# Swapping side chains on a nanobody against a Nitrospirota PIN domain

The target, a PIN domain-containing protein from Nitrospirota: MPASAKASWPPISRIRKRKKPMKMLILDSYALLCLFDKKRKAEKDAVMKYLEDAGRGKIKLYISKINEGEVFYKLYKYFGEEIATGFRADLKRGMFPLHVVSVNDKRVDDASVIKAKYPVSYADAFCIELAKDMNLPVVTGDPEFASVRELITVQPLVD

The starting nanobody (VHH): QVQLQESGGGLVQPGGSLRLSCAASGFDISDVIMRWYRQAPGEEREFVAFISFIGDRTNYADSVKGRFTISRDNGKNTLYLQMNSLKPEDTAVYFCVAMLGFGDSSWGQGTQVTVSS

Computed backbone of the complex, before any changes:
């Protein structure tokens, strides 16, 4: 049942204790938007795999609230309000296995320094700041992140 | 090459039922958001329903909620719209739409539904 495998997340296991540290990764808006673009089939499949693994509790996925907002307004603009609000509702209900990290004054201050030093968008600077702060890799296919490989670990969506 | 081909329209009495089909080729309907739109004469296209590949989420315009059901058969690569309790205001050309990407959608030719006594 390929649609149900892509569209549903397994129930949370009754066994909550884990012996090994869970792999933790940050997604940017590029990664999530691949889900909605047929032209990026290989990257879409990679993101779906990460989401499936997160839904099974094998990994944890994070995104900056700024990048969640980018996904929201792109979905709203191109797919309409119902799709965008549905996506955001799924995040709030935990049906989408992705943890949204809030933005405080310190994150803004730190992201602005990154924006000043690197040729990245302001929104990407928040993703980079989060990755630096949490010491976690960013999984993306956005070529803009090549400029910050000295600062953070960037993992491609596809080889 | 992406193609969408609707069928199942026709003339029906008020209170009647029709089932629309949309055969897709050139892509897998399980990978994209699929929609039905309709357009009555002299009016703008109106959203009817969508089905998403994420969670098999569905949504309906208020005017059709409870009467229409969107579904798909991934094995046949076909989208459906079951229309029950049809009313004269449901008279329109119905379009199948595939949301292939940002600014990238594919529309079928449409199928006429006429609800008349």
């Amino acid at each position: 049942m390929p649609a149900s495998a892509k569209a549903s997340w397994p129930p949370i296991s009754r066994i909550r204790k884990r012996k090994k540290p869970m792999k933790m990764l940050i997604l940017d808006s590029y990664a999530l938007l691949c889900l909605f673009d047929k032209k990026r089939k290989a990257e879409k499949d990679a993101v779906m795999k990460y989401l499936e693994d997160a839904g099974r509790g094998k990994i944890k996925l994070y995104i900056s609230k700024i990048n969640e907002g980018e996904v929201f307004y792109k979905l709203y603009k191109y797919f309409g309000e119902e799709i965008a609000t549905g996506f955001r509702a799924d995040l709030k209900r935990g049906m989408f296995p992705l943890h949204v990290v809030s933005v405080n004054d310190k994150r803004v201050d730190d992201a602005s320094v990154i924006k000043a030093k690197y040729p990245v968008s302001y929104a990407d600077a928040f993703c980079i700041e989060l990755a630096k702060d949490m010491n976690l890799p960013v999984v993306t296919g956005d070529p803009e992140f090549a400029s910050v490989r000295e600062l953070i670990t960037v993992q491609p969506l596809v080889d | 090459q992406v193609q969408l081909q609707e069928s199942g329209g026709g003339l029906v009495q008020p209170g009647g039922s029709l089932r629309l089909s949309c055969a897709a080729s050139g892509f897998d309907i399980s990978d994209v958001i699929m929609r039905w739109y309709r357009q009555a004469p002299g009016e703008e296209r109106e959203f009817v329903a969508f089905i998403s590949f994420i969670g098999d989420r569905t949504n309906y315009a208020d005017s059709v909620k409870g009467r229409f059901t969107i579904s798909r058969d991934n094995g046949k690569n076909t989208l459906y719209l079951q229309m029950n309790s049809l009313k004269p205001e449901d008279t329109a050309v119905y379009f199948c739409v595939a949301m292939l990407g940002f600014g990238d959608s594919s529309w079928g030719q449409g199928t006429q539904v006429t609800v008349s006594s």

Residues are numbered sequentially along each chain, rather than by an antibody scheme. Every structure and binding outcome here was computed, and none was measured.

The site centred on a hydrophobic, largely helical surface of the target, including Leu35, Phe36, Tyr78, Phe79 and Ile83. Charged residues bordered it, with Asp37, Lys38 and Lys44 along one stretch and Glu82 and Asp90 along another. The starting nanobody met it with CDR1 (Phe27, Asp31, Ile33, Arg35), CDR2 (Phe50, Phe53, Ile54, Gly55, Arg57) and CDR3 (Met99, Leu100, Phe102). Each variant was built on the running best, initially this design, and compared with it.

## 1. D31S

What D31S produced was essentially unaltered predicted binding. In CDR1, Asp31 had formed a salt bridge with the target's Lys41 and a backbone hydrogen bond to its Lys44. Serine kept only the backbone bond, which needs no particular side chain. Elsewhere, the binder's Ile54 reached target Phe87, and its Gly55 lost a backbone hydrogen bond with target Ala7. The salt bridge seemed dispensable, as exposed ones often are, and the starting design stayed.

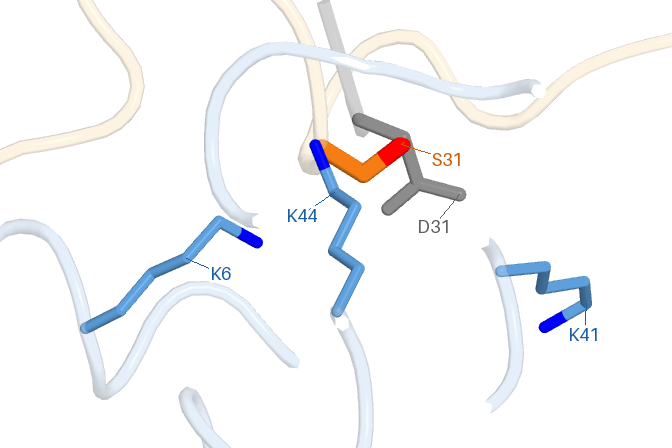
D31S beside target Lys6, Lys41 and Lys44, with the old side chain in gray, the new one in orange and the target's residues in blue. In every panel, a dashed line is a polar contact in that particular model; a bond that most other predictions lack is treated as absent in the text.

## 2. I54W

With I54W, predicted binding improved over the running best. This CDR2 isoleucine had rested against the target's Phe36 and Phe96. Tryptophan kept both, extended to Phe87 and Asp90, and hydrogen-bonded to Asp90. The binder's Phe102 also gained target Leu75, while the Gly55 bond to Ala7 disappeared.

An indole probably suits this spot because it offers a broad face to the aromatic residues and an NH to the acid beside them. The swap was carried forward.

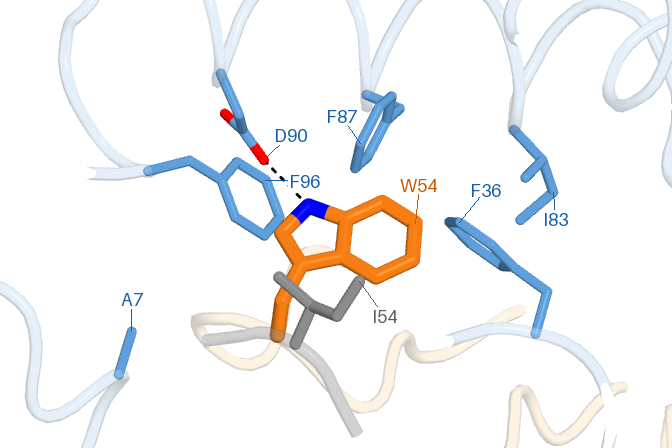
I54W among target Phe36, Ile83, Phe87, Asp90 and Phe96.

## 3. L100Y+F102L

In comparison to the running best, the binder carrying L100Y+F102L showed a large loss of predicted affinity. It could not be placed reliably on the target, so its contacts are unknown.

In CDR3, Leu100 had lain against target Lys38, their backbones hydrogen-bonded. Phe102 had nestled among target Leu33, Phe36, Asp37, Lys74, Leu75, Tyr78 and Phe79. Leucine may underfill that pocket, but the bulkier Tyr100 could also have been responsible. Neither swap was kept.

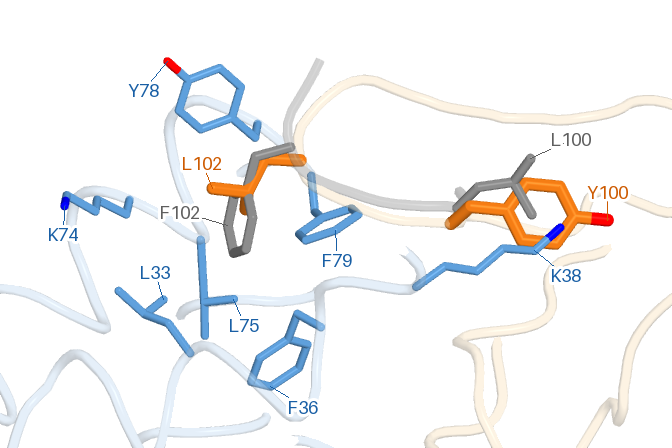
L100Y+F102L with target Leu33, Phe36, Lys38, Lys74, Leu75, Tyr78 and Phe79.

## 4. G103F

Our model estimated that G103F diminished binding. Gly103 in CDR3 had only grazed the target's Tyr78. Phenylalanine made fuller contact with it, but the binder's neighbouring Phe102 lost touch with target Asp37. Glycine allows backbone shapes that other residues resist, so the loop may have depended on it. Gly103 stayed.

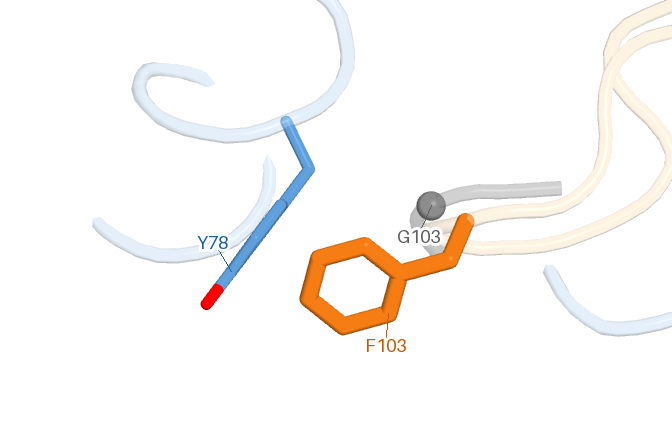
G103F next to target Tyr78.

## 5. G101S

What G101S yielded in the prediction was about the same binding. This CDR3 glycine had brushed the target's Phe36, Asp37 and Phe79. Serine hydrogen-bonded to Asp37 and sat against both it and Lys39, while the binder's Asp31 settled against target Lys44. A new hydrogen bond may merely replace one to water, which could explain the even result. The swap was not adopted.

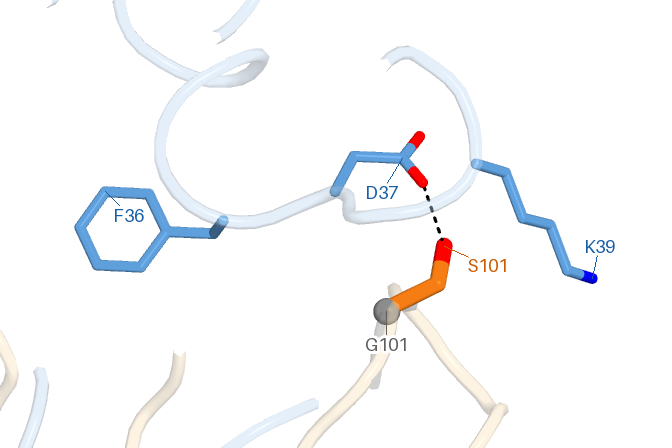
G101S near target Phe36, Asp37 and Lys39.

## 6. I33L

With I33L, predicted binding deteriorated versus the running best. Ile33 in CDR1 had touched the target's Phe36, Phe79 and Ile83, whereas leucine retained only Ile83. The two side chains are isomers, but isoleucine branches nearer the backbone. That shape apparently mattered for reaching the aromatic rings, and Ile33 was retained.

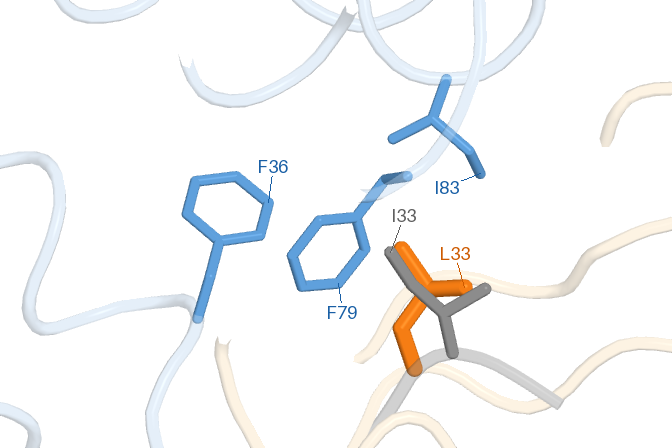
I33L facing target Phe36, Phe79 and Ile83.

## 7. G103W

Relative to the running best, the binder carrying G103W showed a loss of predicted affinity. Tryptophan leaned on target Tyr78, which glycine had scarcely reached, and the binder's Asp31 gained contact with target Lys44. These additions do not explain the decline. Taken with G103F, the result suggested that this CDR3 position needs glycine's small size or flexibility, and the swap was dropped.

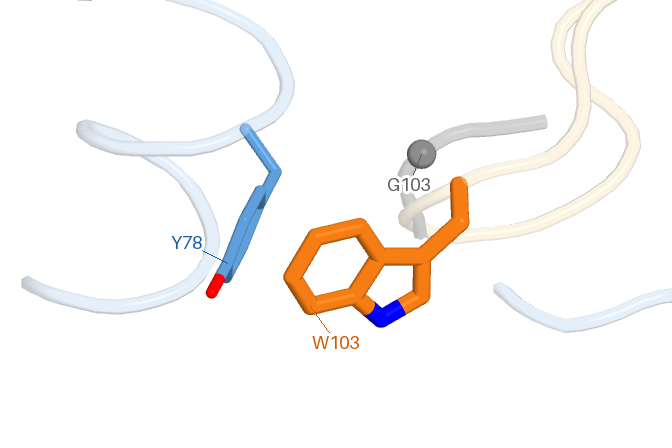
G103W next to target Tyr78.

## 8. I33Y+F102V

Our model estimated that I33Y+F102V sharply diminished binding, and it found no dependable arrangement for the complex. The binder's Ile33 and Phe102 had both touched the target's Phe36 and Phe79. Tyrosine could have crowded the first position, and valine could have left a cavity at the second. Their effects cannot be separated, and both were discarded.

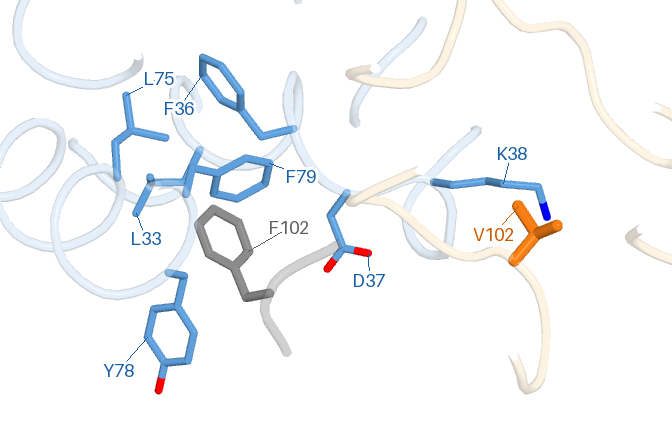
F102V, with the variant laid onto the earlier design's pose, among target Leu33, Phe36, Asp37, Leu75, Tyr78 and Phe79.

## 9. G26E+F102Y

What G26E+F102Y produced was far weaker predicted binding, with the nanobody's placement too uncertain to read contacts from. Gly26 in CDR1 had only skimmed target Lys38, while Phe102 had occupied the pocket lined by target Leu33, Phe36 and Phe79. Burying a tyrosine hydroxyl without a partner is costly, making F102Y a plausible cause, although Glu26 cannot be excluded. The running best stood.

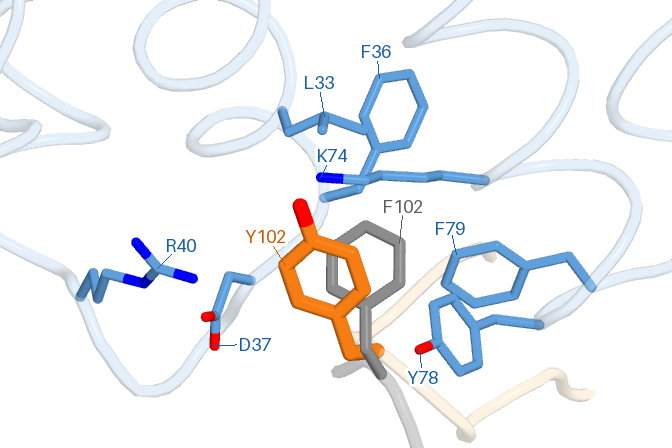
F102Y among target Leu33, Phe36, Asp37, Lys74, Tyr78 and Phe79.

## 10. F53L+D56N

With F53L+D56N, computed binding fell below that of the running best. In CDR2, Phe53 had covered the target's Leu35 and Phe36, and leucine held on to Leu35 alone. Position 56 made no consistent target contact as either aspartate or asparagine. The lost aromatic contact is the likelier explanation, though the swaps were not tested separately. Neither was kept.

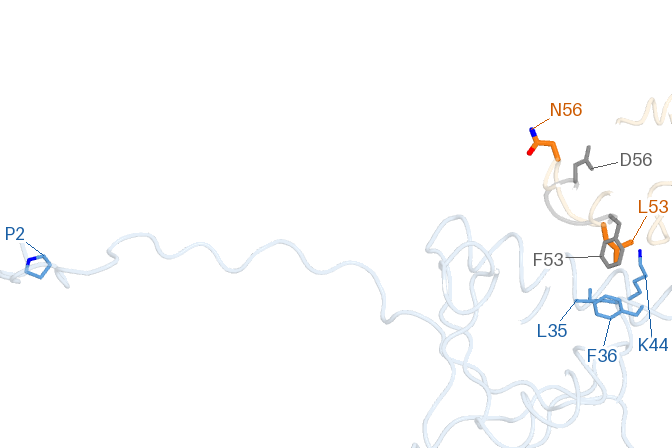
F53L+D56N with target Pro2, Leu35, Phe36 and Lys44.

## 11. F53M+G103E

Compared with the running best, the binder carrying F53M+G103E showed lower predicted affinity. Methionine preserved Phe53's contacts with target Leu35 and Phe36. Glutamate pressed against target Tyr78, which Gly103 had only grazed, and the binder's Phe102 lost target Leu75. This fits the idea that a side chain at 103 disturbs CDR3, but a flexible methionine may also be a poor substitute for a flat ring. Both were set aside.

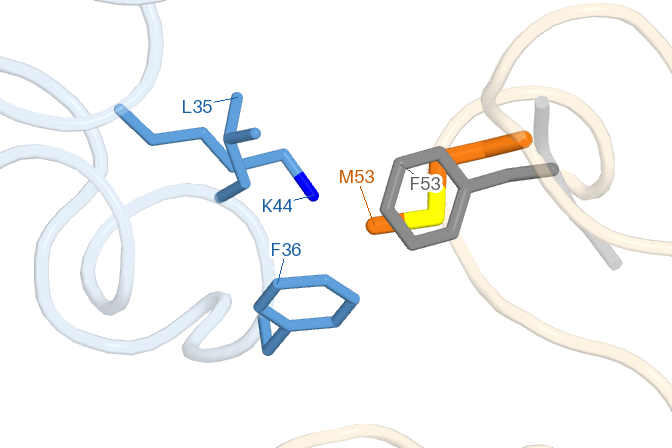
F53M beside target Leu35, Phe36 and Lys44.

## 12. G26W+W54F

Our model estimated that G26W+W54F weakened binding. Trp26 found no lasting partner, where glycine had brushed target Lys38, and the binder's adjacent Phe27 lost its contact with that lysine. Phe54 kept target Phe96 and picked up Met48, but gave up Phe36, Phe87 and Asp90, hydrogen bond included. That is consistent with the indole's reach and NH being useful, though Trp26 may have contributed. The pair was not retained.

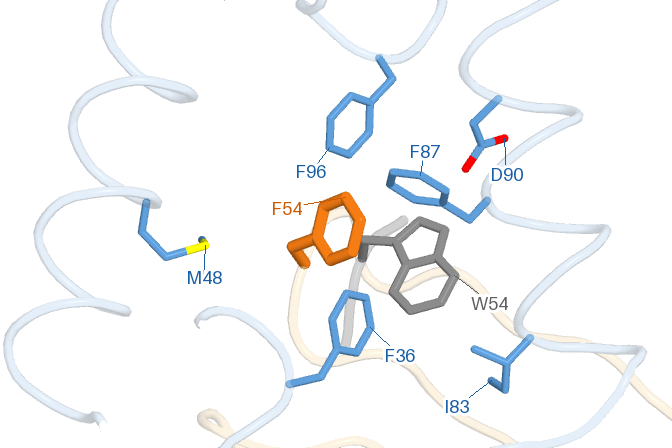
W54F among target Phe36, Met48, Ile83, Phe87, Asp90 and Phe96.

## 13. D31G+I33R

What D31G+I33R gave was much weaker predicted binding, and no trustworthy model of the complex. The binder's Asp31 had made a backbone hydrogen bond to target Lys44, and its Ile33 had faced target Phe36, Phe79 and Ile83. Since serine had been tolerated at 31, suspicion falls on putting a charged arginine against that oily patch. Glycine might also have loosened CDR1. Both swaps were dropped.

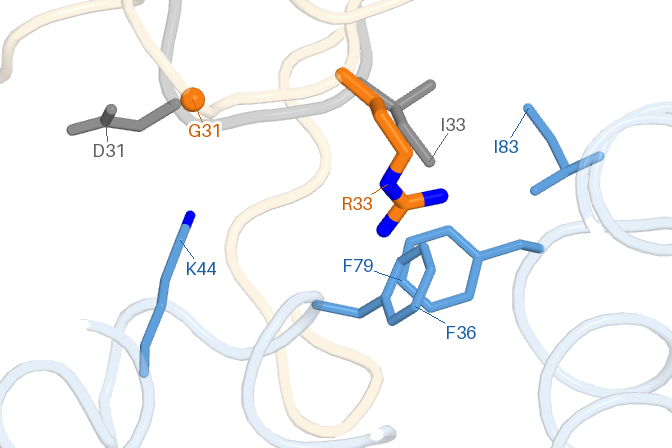
D31G+I33R, with the variant laid onto the earlier design's pose, near target Phe36, Lys44, Phe79 and Ile83.

## 14. G55L

With G55L, predicted binding improved greatly over the running best. Gly55 in CDR2 had made only glancing contact with the target's Met95, whereas leucine lay against both Met95 and Asp90. The binder's Trp54 also reached target Ile83, and its Asn59 hydrogen-bonded to target Glu82. Leucine probably covered unused hydrophobic surface and helped seat the rest of the loop. It joined Trp54 in the running best.

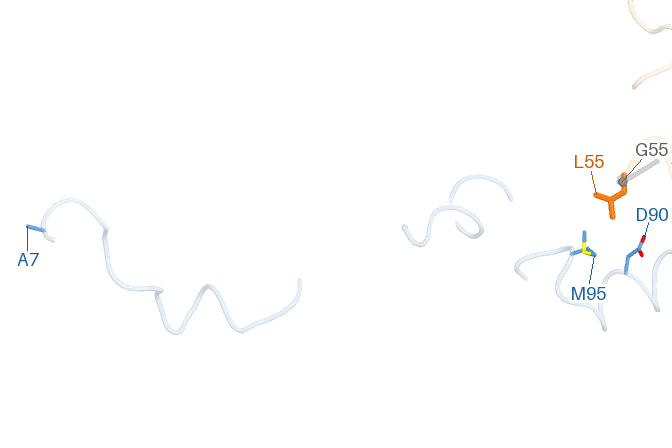
G55L with target Ala7, Asp90 and Met95.

## 15. G26Y+F50D

In comparison to the running best, the binder carrying G26Y+F50D showed a gain in predicted affinity. Tyr26 made no stable contact, where glycine had skimmed target Lys38. In CDR2, Phe50 had rested on target Glu82 and Ile83, but aspartate only just reached Ile83.

The binder's Asp31 traded a salt bridge with target Lys41 for one with Lys38, and came near the like-charged Asp45. Its Phe27 lost target Lys38, and its Trp54 lost target Ile83. These contacts do not clearly explain the gain, and neither swap can be credited alone. Both were carried forward.

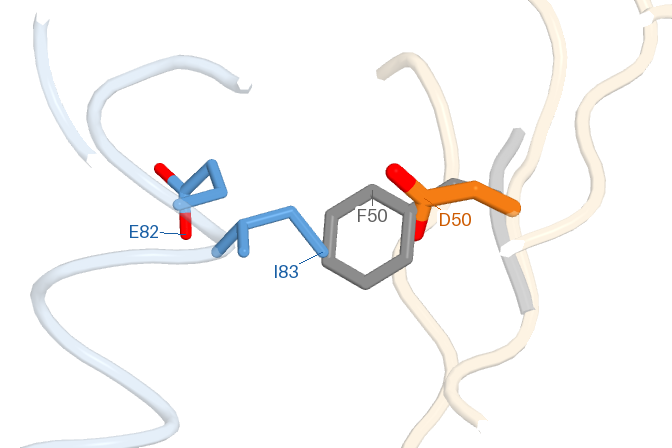
F50D beside target Glu82 and Ile83.

## The final design

The best design overall carried G26Y+F50D+I54W+G55L: QVQLQESGGGLVQPGGSLRLSCAASYFDISDVIMRWYRQAPGEEREFVADISFWLDRTNYADSVKGRFTISRDNGKNTLYLQMNSLKPEDTAVYFCVAMLGFGDSSWGQGTQVTVSS

It was predicted to bind far better than the starting nanobody, with a confidently modelled interface.

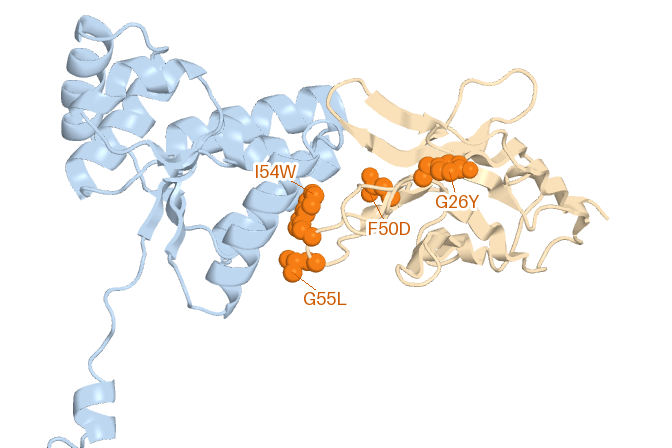
The whole final complex, with the target in pale blue, the binder in pale orange and the side chains that differ from the start as orange spheres.

## What this target wants from a binder

The predictions favor a closely fitted hydrophobic centre around the target's Phe36 and Phe79. On the binder, that means isoleucine at 33, where even leucine fell short, and probably phenylalanine at 53 and 102. Every variant that replaced Phe102 fared far worse, although each also carried another swap.

The clearest predicted gains came in CDR2. Position 54 favors tryptophan, spanning the target's Phe36, Phe87 and Phe96 while hydrogen-bonding to Asp90. Position 55 favors leucine against target Met95.

Around this centre, the final model retained binder Arg57's salt bridge to target Asp90, Arg35's hydrogen bond to the target's Phe79 backbone, and Leu100's backbone bond with target Lys38. None was tested in isolation. Binder positions 31 and 101 accepted serine without benefit, and Tyr26 and Asp50 are supported only as a pair.

The predictions argue against bulky side chains at binder position 103, against reshaping Ile33 or putting a charge there, and against shrinking the aromatics at 53, 54 and 102 or adding a hydroxyl to Phe102.